# A minibinder against nicotinamidase

Target, nicotinamidase: MKTALVIVDVQNDFCPGGALATARGDEVASKIAELISTADSRTHEYDCVVATQDWHIDPGAHFSETPDYVDTWPPHCLADAYGAQIRGPVKTELIDQFFKKGHHSAAYSGFEGINDNGELLADWLRSQEVTHLDICGIATDHCVRATVLDARKEGFKVNVLRAMCSPVDDKRGADALQEMIDAGAELV

Starting binder: GMSVFEFIRKLTPEQRKAYSRLNYRIAMEMYAQGASGEEYRAAMRRLNDAFAEEVADNPEAREYLLSQFR

Here is the predicted structure of the unmutated complex.
């Protein structure tokens, strides 16, 4: 049994002070940083740690001058810009692979992401013989939701680290967690 | 903290439209110019500080705006 930690979109724009701030984004980043940095003392047991990133060049109607904050959004996570960078104190040197998504689309799911070698997240995880995922990140009600649902469709066993997830909207976040349970994920 | 969604719900329709259009324009202009992270944050702070005066009668919305990009 091999397990990966999947850190979904813990980026500056989804944290306080960013274009799409979530209320607990900094708390989430801090908890994740603590989780992965304790690997030096053998306190976590992940075979690999990966991150996904929104990475928008021109995502079309995903950006809007009049966003509804459900399907359309203000500009965020622009490629190579500050908002797309992984949020400190998460240390990028402790992450084994990065999967960028949404260059020209909305791309909510981390499973649409590709690494620097052009490999999709699912293909890379399978190449590492990973069968179990712990998933955390931002936002519970959007990119985390989509990633968890896709992970279940791809046949991974999924734990959602609910204390390490931040929603855009608390009610939508709660609904999303229930959808994840209904899809066979466990909340831990 | 307050989420962006909570903030947007505190605005009138006119305020939301005005803020969203300015935010879009400035973000995309700074991106097209290749602005550094600090230049981007400074531009967004100026927008938010100016708009805080438009929502002075809503202390929570004002506080959100003044706290952004610091």
């Amino acid at each position: 049994m091999k397990t990966a930690l999947v850190i979904v979109d813990v980026q500056n724009d989804f944290c306080p002070g960013g274009a799409l701030a979530t209320a607990r984004g900094d708390e989430v980043a801090s908890k994740i940083a603590e989780l992965i940095s304790t690997a030096d003392s053998r306190t976590h047991e992940y075979d690999c740690v990966v991150a996904t990133q929104d990475w928008h060049i021109d995502p079309g109607a995903h950006f809007s001058e009049t966003p509804d904050y459900v399907d359309t959004w203000p500009p965020h996570c622009l490629a190579d810009a500050y908002g797309a960078q992984i949020r400190g104190p998460v240390k990028t040197e402790l992450i084994d692979q990065f999967f960028k998504k949404g260059h020209h689309s909305a791309a909510y799911s981390g499973f649409e992401g590709i690494n620097d070698n052009g490999e999709l997240l699912a293909d890379w995880l399978r190449s590492q013989e990973v069968t179990h995922l712990d998933i955390c990140g931002i936002a519970t009600d959007h990119c985390v939701r989509a990633t968890v649902l896709d992970a279940r469709k791809e046949g991974f066993k999924v734990n959602v680290l609910r204390a390490m997830c931040s929603p855009v909207d608390d009610k939508r976040g709660a609904d999303a967690l229930q959808e994840m349970i209904d899809a066979g994920a466990e909340l831990v | 903290g307050m989420s962006v969604f909570e903030f947007i719900r505190k605005l009138t329709p006119e305020q939301r439209k005005a803020y969203s259009r300015l935010n879009y324009r400035i973000a995309m202009e700074m991106y097209a110019q290749g602005a550094s992270g600090e230049e981007y944050r400074a531009a967004m702070r100026r927008l938010n500080d100016a708009f805080a005066e438009e929502v002075a009668d809503n202390p929570e919305a004002r506080e959100y705006l003044l706290s952004q990009f610091r």

All structures and outcomes described here were computed from models of the interface, not measured.

## F69Y

The first candidate carried F69Y, in the binder's C-terminal loop, and ranked better than the starting design. Binder F69 had only grazed target G17, G18 and A19, whereas the tyrosine formed a backbone-to-backbone hydrogen bond with G17. Because that bond did not involve the added hydroxyl, the gain may have come from a better-seated loop. This candidate became the working design.

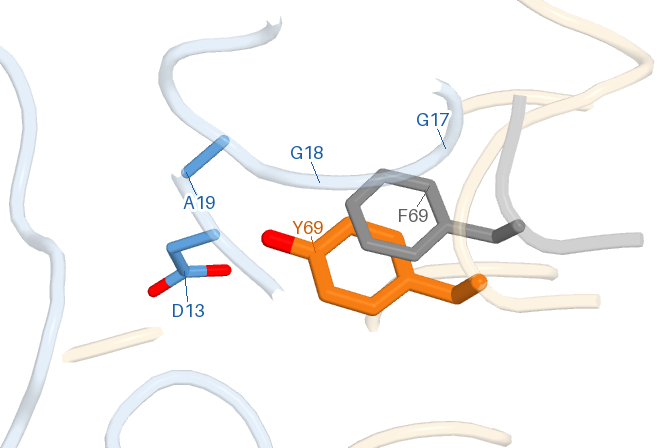
F69Y beside target D13, G17, G18 and A19, with the old side chain gray, the new one orange and target residues blue. These views use one predicted model apiece and draw its polar contacts as dashes; the discussion ignores those that don't recur across predictions.

## I8Y

The replacement I8Y, in helix 1, was predicted to be very harmful. Binder I8 had packed against target Y69, but with tyrosine in its place the binder could not be positioned reliably. The larger ring may not have fitted the space that suited isoleucine, and I8 was retained.

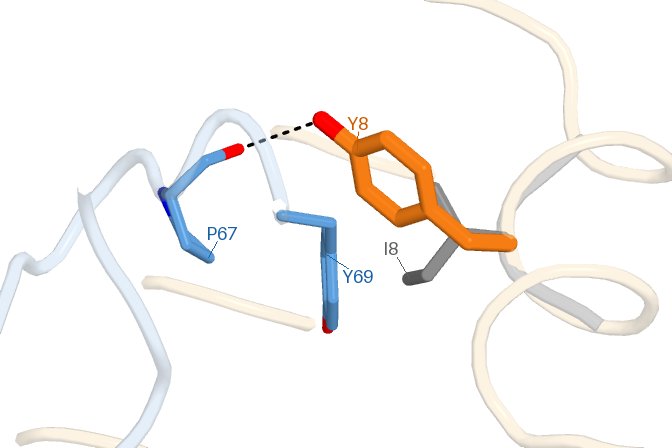
I8Y with target P67 and Y69.

## Y24L

Y24L, in helix 2, ranked far worse than the working design. The binder's tyrosine had rested on target loop residues F63, S64, E65 and P75. The leucine candidate gave no dependable model of the complex, so its contacts could not be compared, and it was dropped.

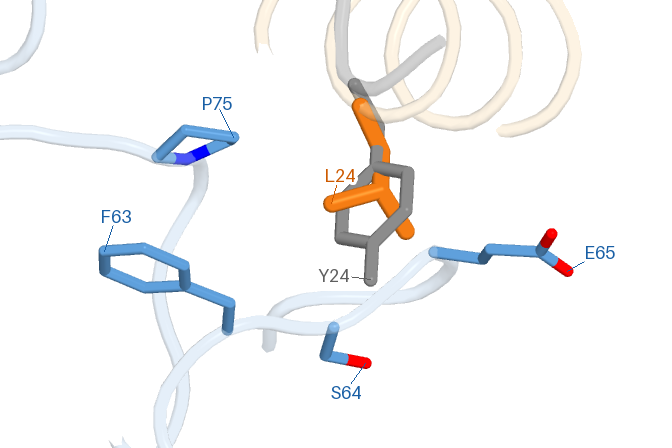
Y24L with target F63, S64, E65 and P75.

## Q33A and S67R

Together, Q33A and S67R were predicted to improve binding greatly. Binder position 33, in helix 2, had no consistent target contact as either residue. In helix 4, S67 had only brushed target G17, while the longer arginine lay against target P16 and formed a salt bridge with D26. These contacts suggested that arginine was the main contributor, although neither replacement was tested alone. Both entered the working design.

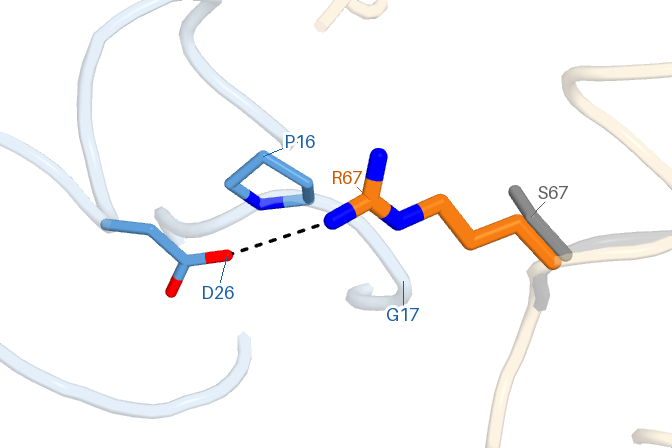
S67R with target P16, G17 and D26.

## G37D

The candidate with G37D, in helix 3, ranked better. Glycine had made no lasting contact with the target. Aspartate packed against target A81 and Y82 and hydrogen-bonded to Q85 and the backbone of Y82. A short side chain that accepts hydrogen bonds appeared well matched to these nearby donors, and D37 was carried forward.

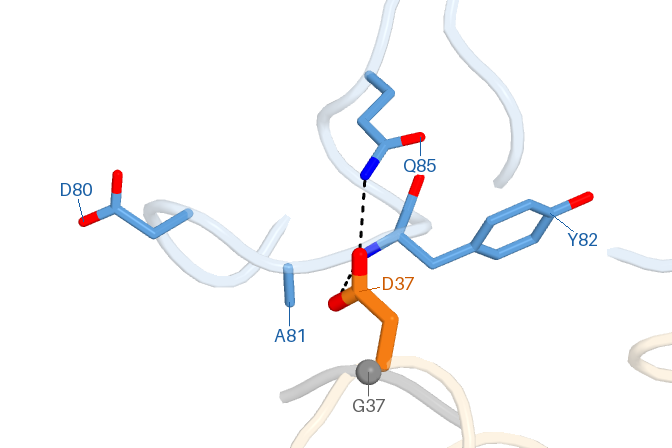
G37D with target D80, A81, Y82 and Q85.

## Y24A

Y24A was predicted to impair binding severely. Alanine still touched target E65 and P75 but no longer reached F63 or S64, and binder D37 lost its contacts with target A81 and Q85. Binder R25 gained a salt bridge to target E65, and binder M28 gained packing on target L78, but these apparently could not make up for the missing ring. The working design kept Y24.

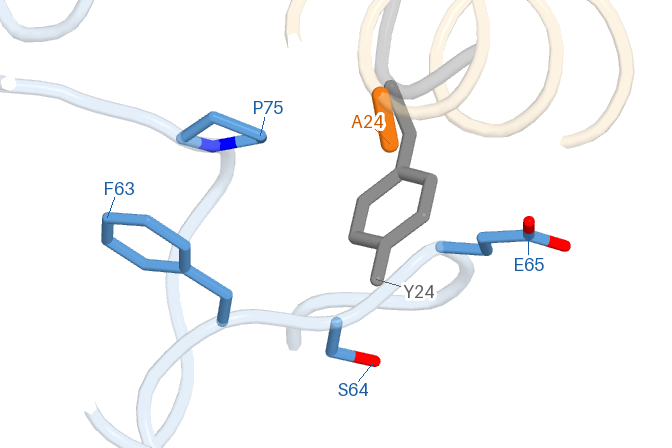
Y24A with target F63, S64, E65 and P75.

## G1Q and M28E

The pair G1Q and M28E ranked worse. At the binder's N-terminus, glutamine packed against target P16 and A23, where glycine had scarcely reached A23. In helix 2, however, glutamate gave up methionine's packing on target F63 and P75. The hydrogen bond from binder D37 to target Q85 and the salt bridge from binder R67 to target D26 also disappeared. A charge facing a nonpolar patch was a plausible cause, though M28E was not tested alone. Neither replacement was kept.

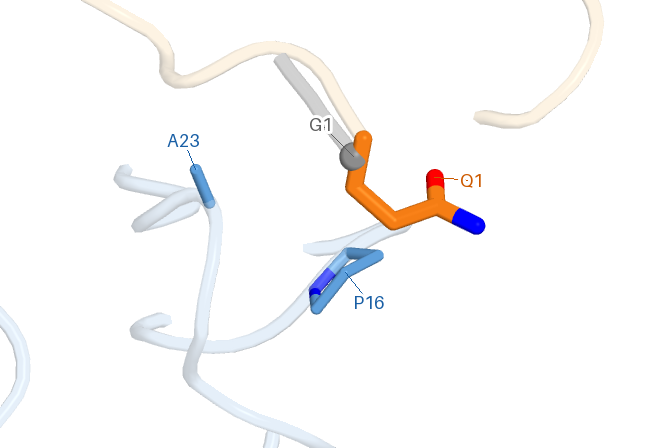
G1Q with target P16 and A23.

## Y24T

With Y24T, the candidate ranked worse than the working design. Threonine packed on target S64, E65 and P75 and added a hydrogen bond to the S64 backbone, but it missed F63. Elsewhere, binder S20 met target P67 and binder R25 paired with target E65, while binder D37 lost its bond to target Q85. The new hydrogen bond may have softened the loss of the ring, but the replacement was not adopted.

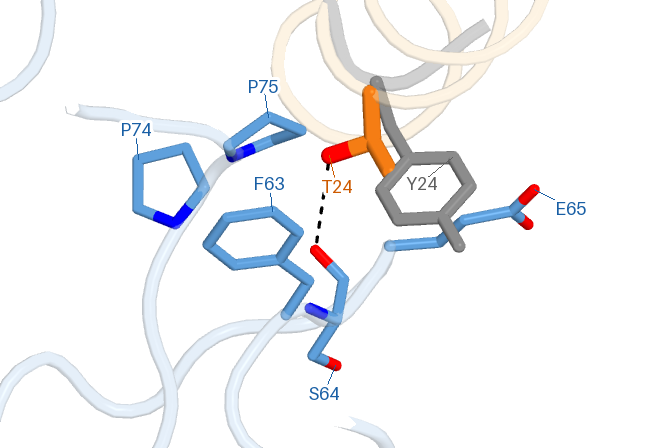
Y24T with target F63, S64, E65, P74 and P75.

## D37V

D37V was predicted to be harmful. Valine stayed against target Y82 but lost the packing on A81 and both hydrogen bonds, which its hydrocarbon side chain cannot make. A new contact between binder M28 and target L78 did not appear to compensate, and D37 stayed.

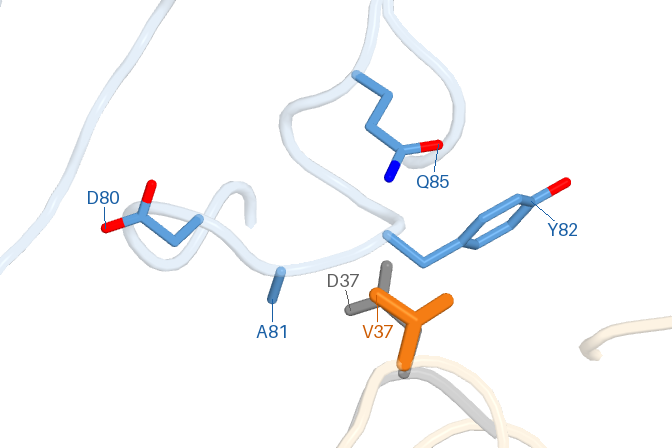
D37V with target D80, A81, Y82 and Q85.

## Q68L

Q68L, in the binder's C-terminal loop, was predicted to be harmless, ranking about level with the working design. Leucine preserved the packing on target G17 but not glutamine's hydrogen bond to the G18 backbone, and binder D37 lost contact with target A81. The bond to G18 therefore seemed dispensable. With no gain, the replacement was left out.

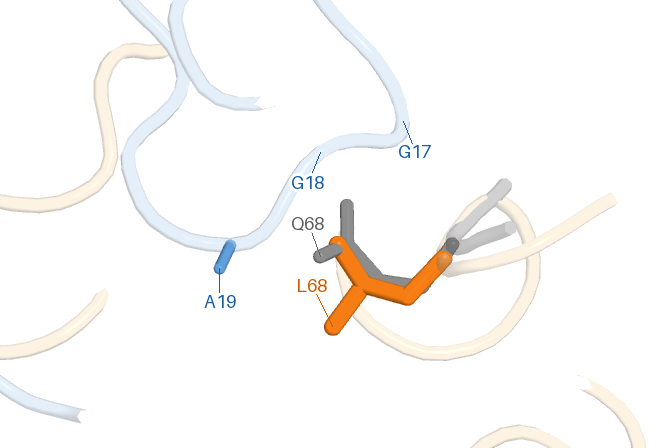
Q68L with target G17, G18 and A19.

## D37L

The D37L candidate ranked far worse. Leucine touched only target A81, forfeiting the packing on Y82 and both hydrogen bonds, and the salt bridge between binder R9 and target D169 was lost as well. As with valine, nonpolar bulk seemed a poor substitute for aspartate's polar contacts, and the working design was unchanged.

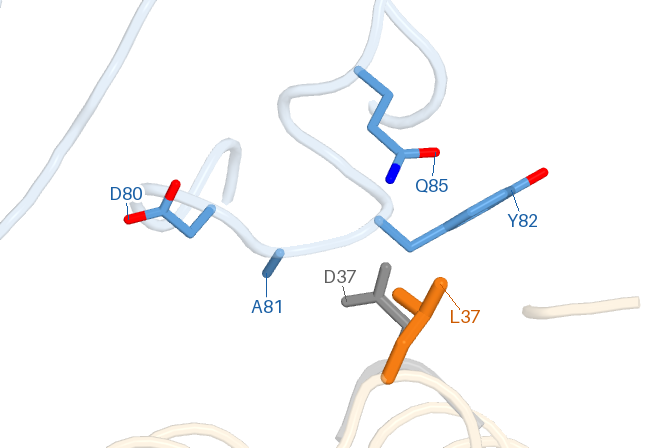
D37L with target D80, A81, Y82 and Q85.

## G1Q and Y31H

Combining G1Q with Y31H left the ranking about the same. Binder Q1 again packed on target P16 and A23. In helix 2, histidine reproduced tyrosine's packing on target L78 and its hydrogen bond to the A79 backbone, as might be expected of another ring bearing a donor. Binder D37 lost its contact with target A81. Neither replacement was carried forward, but the result added to the suspicion that M28E had been the harmful partner of G1Q earlier.

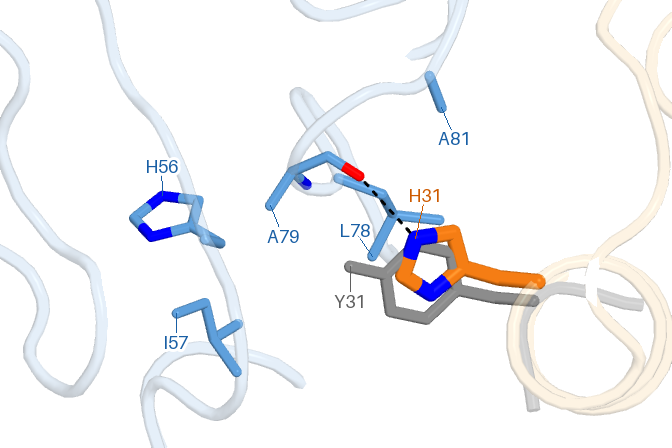
Y31H with target H56, I57, L78, A79 and A81.

## Y24I

A large drop in rank followed Y24I. Isoleucine touched the same target residues as tyrosine, namely F63, S64, E65 and P75, so the local contacts did not explain the result. Binder S20 and M28 gained packing on target P67 and L78, respectively, while binder R16 lost its packing on target Y69 and binder D37 lost target A81 and Q85. The branched side chain may have shifted how the binder sat, and it was not retained.

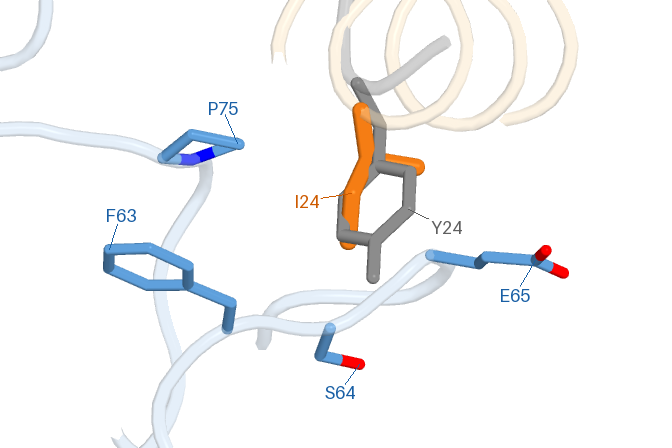
Y24I with target F63, S64, E65 and P75.

## Y24R

Y24R was predicted to impair binding. Arginine lay along target S64, E65 and P75 but lost F63, and it formed no salt bridge with E65. Binder M28 gained contact with target L78. A long side chain with a flat tip perhaps imitated the ring only in part, and tyrosine remained.

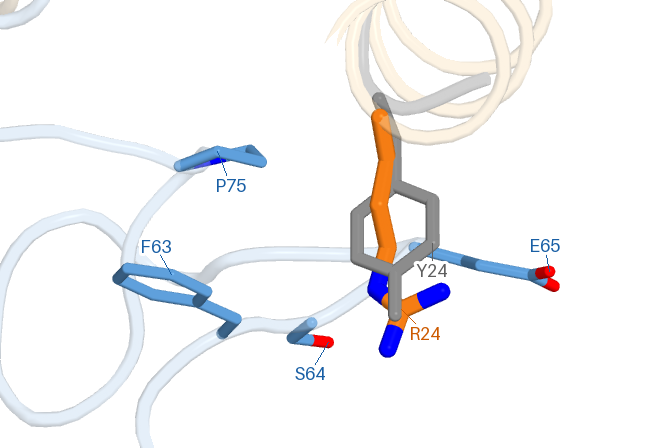
Y24R with target F63, S64, E65 and P75.

## Q68H

The candidate bearing Q68H ranked worse. Histidine kept the packing on target G17 and the hydrogen bond to the G18 backbone, and it added packing on G18. Its binder neighbour R67, however, lost both the contact with target P16 and the salt bridge with D26, which probably outweighed the local gain. Q68 was kept.

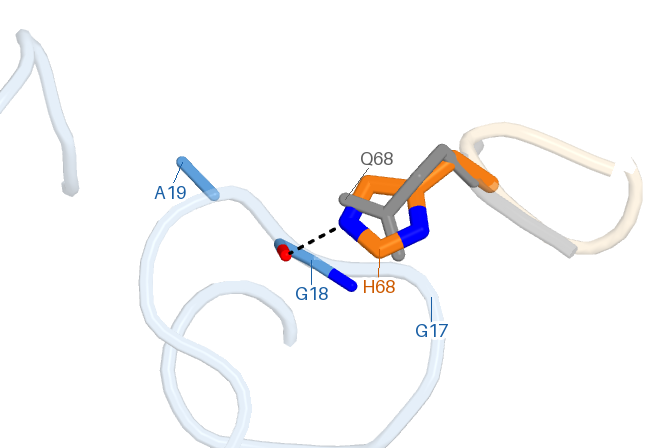
Q68H with target G17, G18 and A19.

## The final design

The best design overall combined Q33A, G37D, S67R and F69Y. It ranked far better than the starting binder, and its interface was predicted with confidence.

Final binder: GMSVFEFIRKLTPEQRKAYSRLNYRIAMEMYAAGASDEEYRAAMRRLNDAFAEEVADNPEAREYLLRQYR

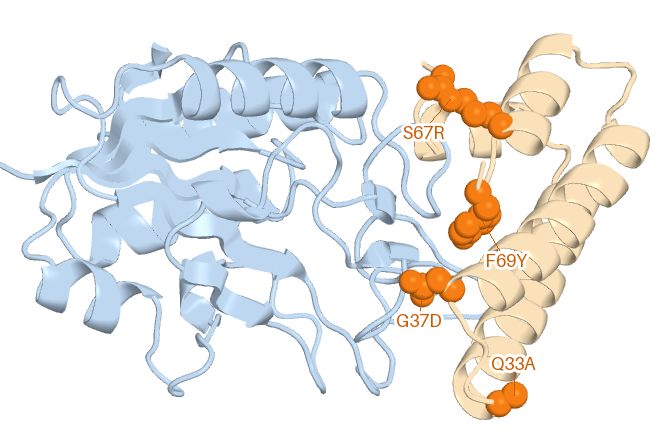
The whole final complex, with the target pale blue, the binder pale orange and the side chains changed from the start as orange spheres.

## What the target wants from a binder

The predictions favored a binder spread across several target loops. In helix 2, they preferred tyrosine at position 24, against target F63, S64, E65 and P75, probably for its broad, flat ring. Threonine and arginine ranked worse there, and alanine, leucine and isoleucine far worse. Nearby, position 28 appeared to suit nonpolar methionine rather than a charge, and position 31 accepted either tyrosine or histidine against target L78 and A79.

In and just before helix 1, binder V4, F5 and I8 gathered on target Y69, and binder R9 paired with target D169. Of these only I8 was varied, and enlarging it to tyrosine was strongly disfavored.

Polar contacts accompanied the predicted gains: aspartate at binder position 37 bonded to target Y82 and Q85, arginine at 67 paired with target D26, and tyrosine at 69 joined its backbone to that of target G17. Position 68 tolerated leucine but not histidine. The predictions argued against removing the ring at 24, placing aliphatic side chains at 37, and adding a local contact at the expense of the R67 salt bridge.